Minibinder design review: CCDC81 HU domain-containing protein

The binder covered a largely helical patch of the CCDC81 HU domain-containing protein from Araneoidea, a nonpolar surface bordered by loops and charged side chains. All structures and effects here came from computational prediction, and none was confirmed by experiment.

Target sequence: MKSIEEVFKEAAELPYSLMGKEITMEDAVTIWKAVGKFIRYYLQQDKHVILPNIGKFYVQEVKIPVAHNPARCLCRKRLVFQISSQLALNFRIKFSPDQIEDPNPQIRVNRSTVSCLCHKPRFKVDLCLREIVAYVFDRLAAKIPVQLPFTGIGVLIIKGETYRMLFDDRFTTKIEEADCIKEIL

Starting binder: MKKRKLTKREERRAKKIVEHAAKNIKDPREFFAFLNMLASLYSEDTGAFKSYIREYYRKIKKK

The predicted pose of the binder on its target:
């Protein structure tokens, strides 16, 4: 799997990139790891976490009837990633929109919070996020598969007209082990 | 007077974006989608950036 260091190295090869010029590779990696911390923290609180221009992470609850007891169900949690609709439509990527909006709060990845988490100035956080987004746009427009790792969460793979998030097993297990049984009535 | 001028840094970046896209993106719809999305990403004045991109693209295409 491609490392985030390899992603930033490839981003730096783009002629309009500021990677390696106004932000060091070391700072960019540190910032990206803090973005991962932000996403993991709020996913564990069942919040929808929006990474602008890329997509949304959330935890979906699925109710499974308990056999021989119609008044009870198992409430199972699973991790979901949904690609940005703008990205998918502009680059002809197939996606399935959610049918029912989850009432849980949404939160966007916040530059000031990430800045505090990694102890880097906010303008460097902004540059890092722009460079990642610009990299993804470039790869999709050039028809080059995207592998974008999210530290401690998974890897986003966009290839051809499809995408998927390969969630990290340890993080998935942590979220899914929070299953519970609820009374339907 | 209607158009705000880009800074020299913004113009330099816009030229690099257009030149890169013209070299590497074949599908016209995806070419302009890429330019529009990058304009929204890198500029507070998306209209001025898009105007510059269109004008510069015409120049390099005509030769």
């Amino acid at each position: 799997m491609k490392s985030i260091e390899e992603v930033f190295k490839e981003a730096a090869e783009l002629p309009y990139s500021l990677m390696g010029k106004e932000i060091t590779m070391e700072d960019a990696v540190t910032i990206w790891k803090a973005v991962g911390k932000f996403i993991r923290y709020y996913l564990q609180q069942d919040k929808h976490v929006i990474l602008p221009n890329i997509g949304k992470f959330y935890v979906q609850e699925v109710k499974i009837p308990v056999a021989h007891n119609p008044a009870r169900c198992l409430c199972r949690k699973r991790l979901v990633f949904q690609i940005s609709s703008q990205l998918a439509l502009n680059f002809r990527i197939k996606f399935s929109p959610d049918q029912i909006e989850d009432p849980n709060p949404q939160i966007r990845v916040n530059r000031s919070t990430v800045s505090c988490l990694c102890h880097k100035p906010r303008f460097k956080v902004d540059l890092c996020l722009r460079e990642i987004v610009a990299y993804v746009f470039d790869r999709l427009a050039a028809k080059i598969p995207v592998q974008l790792p999210f530290t401690g969460i998974g890897v986003l793979i966009i290839k051809g007209e499809t995408y998927r998030m390969l969630f990290d097993d340890r993080f998935t297990t942590k979220i899914e082990e929070a299953d519970c049984i609820k009374e339907i009535l | 007077m209607k158009k705000r001028k880009l800074t020299k840094r913004e113009e330099r970046r816009a030229k690099k974006i257009v030149e890169h896209a013209a070299k590497n993106i074949k599908d016209p719809r995806e070419f302009f989608a890429f330019l529009n999305m990058l304009a929204s990403l890198y500029s507070e004045d998306t209209g001025a950036f898009k105007s510059y991109i269109r004008e510069y693209y015409r120049k390099i295409k005509k030769k």

The binder's second helix lay across target N90, F91, A134, F137 and A141, while its first helix met the target loop around P15 and Y16. Each candidate carried replacements in the binder and was compared with the baseline, the best design up to that point.

1. M37F+L38I was predicted to destabilize the complex greatly and was discarded. In the second helix, F37 reached target N53 and V133 but left N90 and F91. I38 kept only target A134, losing the leucine's contacts with Y16 and F137. A rigid ring beside a β-branched side chain may have fitted this surface poorly.

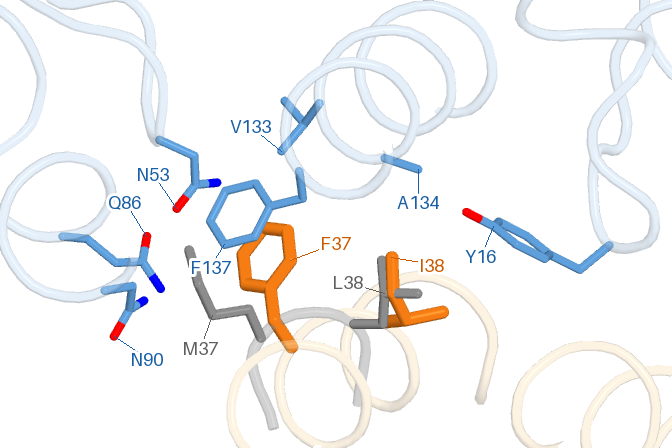
M37F+L38I near target Y16, N90, A134 and F137, with old side chains gray, new ones orange and target residues blue. Dashes in these pictures mark polar contacts in a single prediction; the description keeps to bonds found in a majority of the models.

2. A33I+Y52F was expected to help, and it became the baseline. In the second helix, A33 had touched only target N90, whereas the larger I33 also reached F91, plausibly adding nonpolar burial. Position 52, in the third helix, had no steady target contact either way, though an indirect contribution remained possible. Binder R29 gained a hydrogen bond to the target N90 backbone, while binder D27 and E30 lost their salt bridges to target R92.

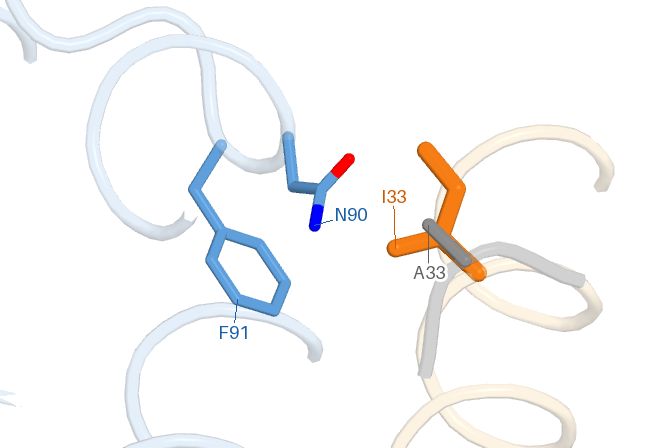
A33I beside target N90 and F91.

3. With H20V+R29Q, predicted binding weakened sharply, and the baseline stood. In the first helix, H20 had rested against target P15 and Y16 and hydrogen-bonded to D138. In the second, R29 had lain along target R92 and bonded to the N90 backbone. The candidate could not be placed reliably, so its contacts were unknown, but valine cannot make histidine's hydrogen bond and glutamine lacks arginine's reach.

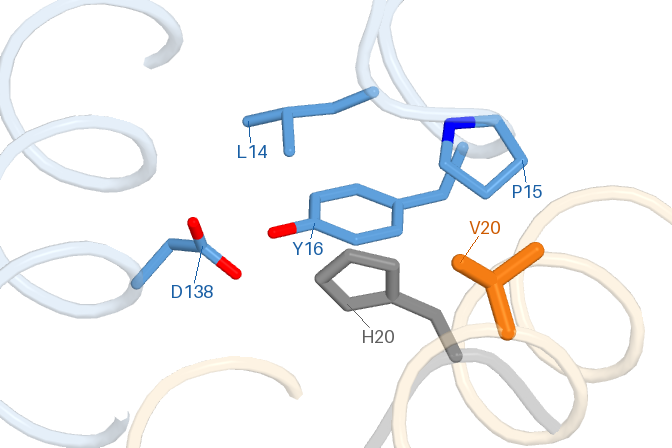
H20V near target P15, Y16 and D138, with the variant laid onto the earlier design's pose.

4. I25F+I33V left predicted stability about the same and was not kept. In the loop between the first two helices, F25 extended the isoleucine's contact with target A141 to D138 and A142, without evident benefit. V33 still touched target N90 and F91, suggesting that a smaller branched side chain could serve there.

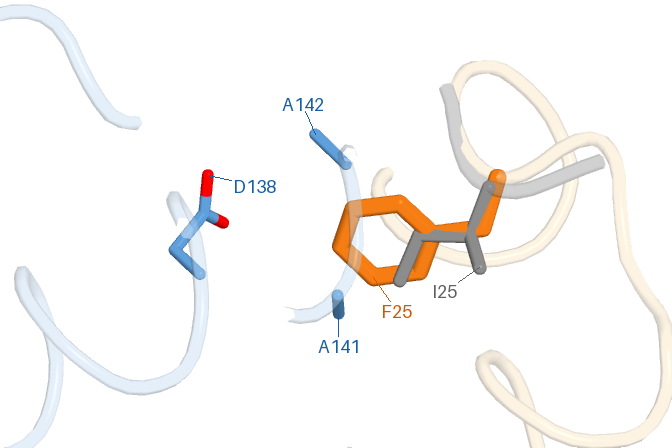
I25F beside target D138, A141 and A142.

5. I25Y+I33M was expected to hurt badly and was dropped. Y25 kept target A141, added A142 and hydrogen-bonded to D138. M33 held target N90 but lost F91, and binder R29 lost its bond to the target backbone. Those losses may have outweighed the new bond, although the tyrosine could itself have been a liability.

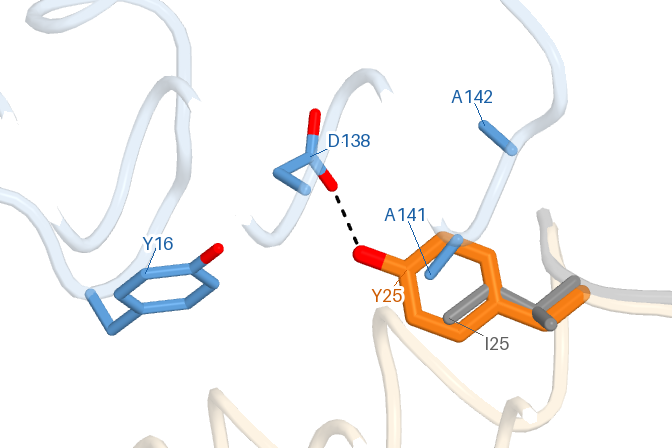
I25Y with target Y16, D138, A141 and A142.

6. K16M+M37N made little difference to predicted binding, so the baseline stayed. In the first helix, M16 removed a positive charge near target K21 and kept contact with target Y16, but not P15. N37 gave up target Q86 and F91, retained F137 and hydrogen-bonded to N90. Either both replacements were tolerated or their effects offset each other.

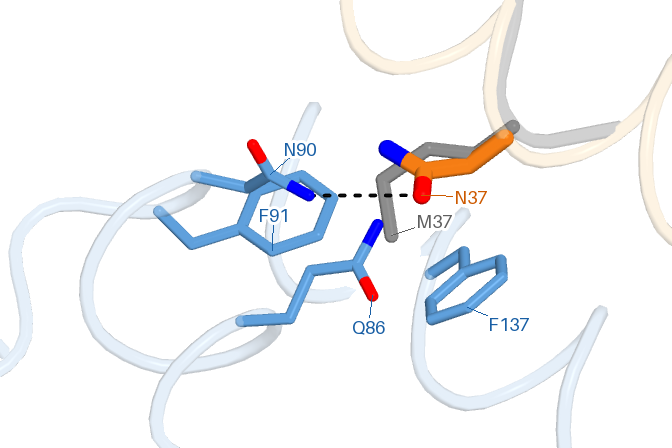
M37N among target Q86, N90, F91 and F137.

7. For R13D+R29K, the prediction was a much less stable complex, and the pair was set aside. R13, in the first helix, had leaned on target L18, while the short D13 only grazed Y16. K29 remained near the positive target R92 but lost arginine's close contact with it and the bond to the N90 backbone, so it probably kept the repulsion without the compensation. Binder Y42 also lost its hold on target Y16, E131 and A134.

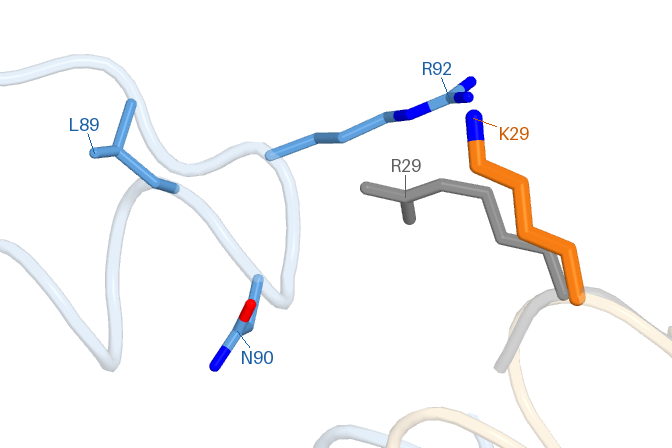
R29K near target L89, N90 and R92.

8. I25T+F34V was predicted to weaken binding severely and went no further. T25 still touched target A141. In the middle of the second helix, F34 had spanned target Y16, F137, D138 and A141, whereas V34 met only F91 and A141. Removing that ring probably left a gap at the center of the interface, though its effect was not tested alone.

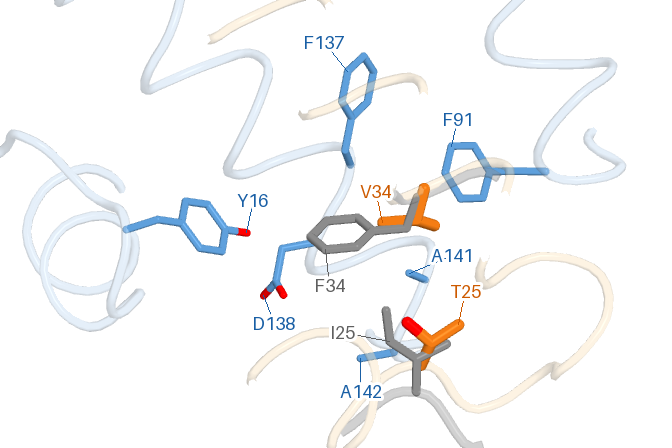
I25T+F34V with target Y16, F91, F137, D138 and A141.

9. K16P+Y42N was expected to hurt greatly, and the baseline remained. K16 had contacted target P15 and Y16. Y42, in the second helix, had covered target Y16, R130 and A134 and hydrogen-bonded to E131. No dependable binding arrangement emerged for the candidate. Proline could have disrupted the first helix, and asparagine was probably too short to stand in for tyrosine.

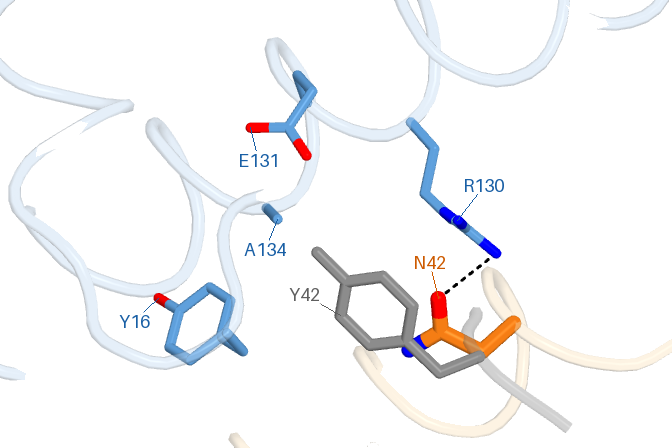
Y42N near target Y16, R130, E131 and A134.

10. N24Y+F34Y was predicted to destabilize the complex and was not adopted. N24, late in the first helix, had only brushed target A142, while Y24 lay against A141 and A142 and hydrogen-bonded to D138. Y34 kept target F137, D138 and A141 but traded nonpolar contact with Y16 for a hydrogen bond. Binder I25 and R29 lost contacts, suggesting that the added bulk disturbed its neighbors.

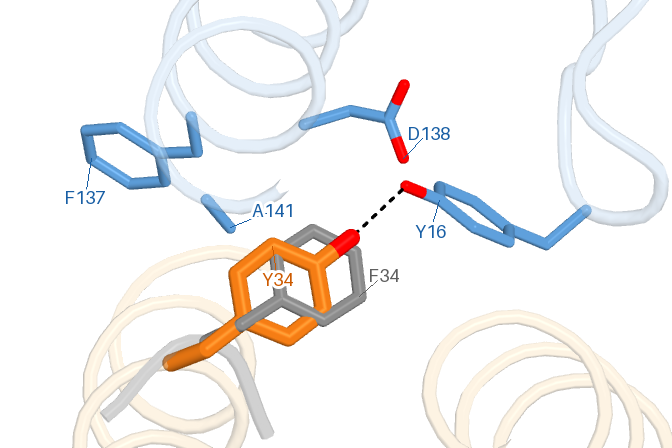
F34Y among target Y16, F137, D138 and A141.

11. Predicted binding weakened with I33V+F34Y, leaving the baseline in place. V33 retained target N90 and F91. Y34 kept all of the phenylalanine's partners and added hydrogen bonds to target Y16 and D138, while binder Y42 lost its bond to target E131. Since I33V had appeared tolerable in candidate 4, tyrosine was the likelier cause, perhaps because burying its hydroxyl cost more than the bonds returned.

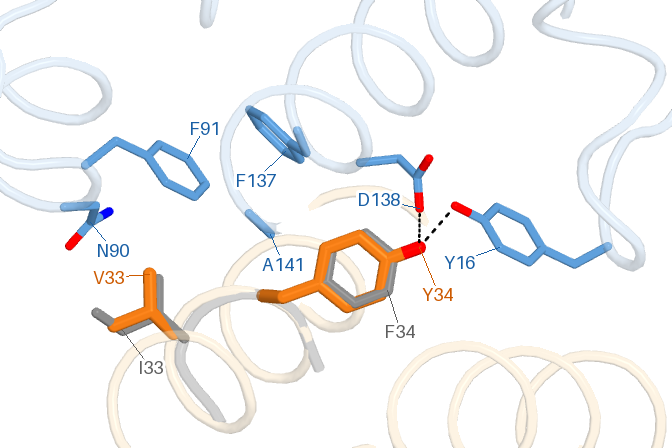
I33V+F34Y with target Y16, N90, F91, F137 and D138.

12. N36D+L38M was predicted to stabilize the complex and was carried forward. Position 36, in the second helix, had no steady target contact before or after. M38 touched target Y16, A134 and F137 just as leucine had, and binder H20 settled against target D138. The contacts did little to explain the gain, though flexible methionine may have fitted more comfortably.

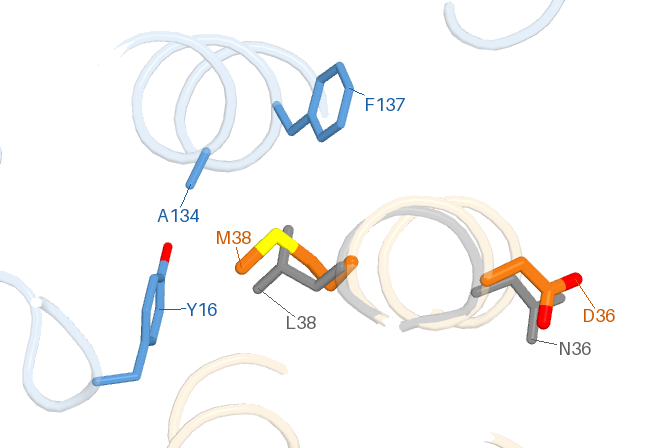
N36D+L38M, with target Y16, A134 and F137.

13. L41W+Y42M was expected to hurt and was discarded. In the second helix, L41 had nestled among target R130, V133, A134 and F137. W41 lost A134, reached N53 and hydrogen-bonded to the R130 backbone. M42 kept target R130 and A134 but could not reproduce tyrosine's bond to E131. That loss, the larger ring at 41, or both could have been responsible.

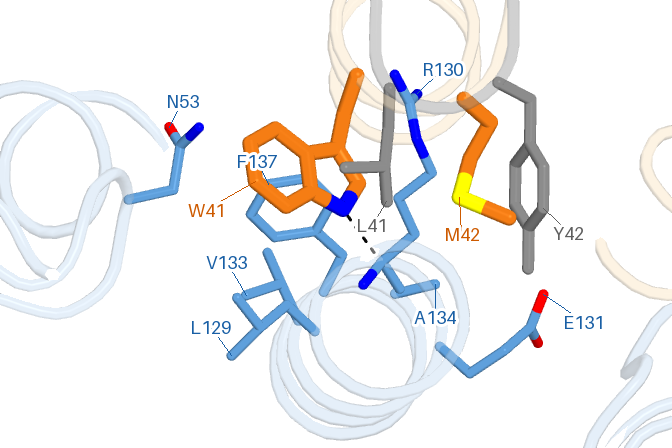
L41W+Y42M near target N53, R130, E131, V133, A134 and F137.

14. R9N+I25K lowered predicted stability and was not retained. N9, in the first helix, lost the arginine's salt bridge to target E22. K25 formed one with target D138 and still touched A141, but binder R29, I33 and Y42 lost their respective links to target N90, F91 and E131. The new charge pair apparently did not cover these losses.

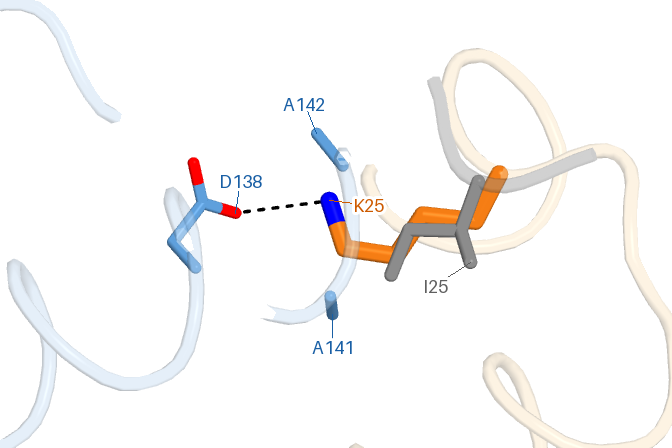
I25K beside target D138, A141 and A142.

15. K2S+M37L was predicted to strengthen binding and became the baseline. Position 2, near the binder's N terminus, had no steady target contact in either form. L37 kept target N90, F91 and F137 and recovered Q86, which methionine had touched in earlier designs. Leucine may have filled the site more snugly, although N37 had lost Q86 without evident harm and an effect of K2S could not be excluded.

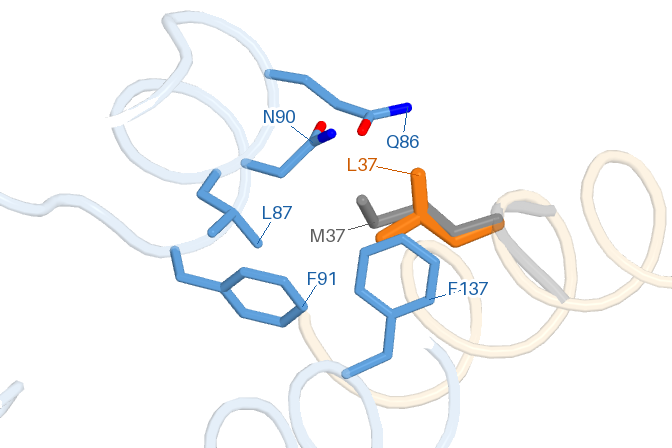
M37L among target Q86, N90, F91 and F137.

The best design combined K2S+A33I+N36D+M37L+L38M+Y52F. It had a confidently modelled interface and was predicted to bind far better than the starting binder.

Final binder: MSKRKLTKREERRAKKIVEHAAKNIKDPREFFIFLDLMASLYSEDTGAFKSFIREYYRKIKKK

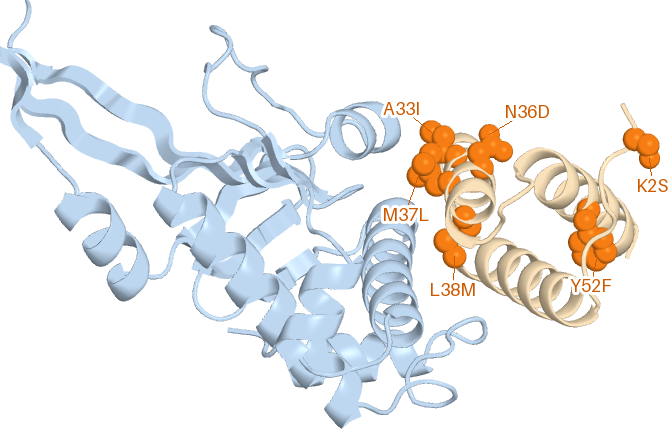
The final complex, with the target pale blue, the binder pale orange and side chains that differ from the start as orange spheres.

Because replacements came in pairs, the preferences at each position remained inferences. The predictions favored a nonpolar face on the binder's second helix: isoleucine or valine at 33 against target N90 and F91, phenylalanine at 34 between target Y16 and F137, leucine at 37, methionine at 38, and leucine at 41 over target V133 and A134. Around that face, they favored keeping binder H20 for target D138, R29 for the target N90 backbone, Y42 for target E131, and the arginines at 9 and 13, with a nonpolar residue at 25 over target A141.

The predictions argued against tyrosine or valine at binder position 34, aromatic rings at 37 or 41, isoleucine at 38, methionine at 33, proline in the first helix, and shortening the polar side chains at the rim. New hydrogen bonds or salt bridges to target D138 from positions 24, 25 or 34 never accompanied a predicted gain, whereas modest changes in nonpolar shape along the second helix did.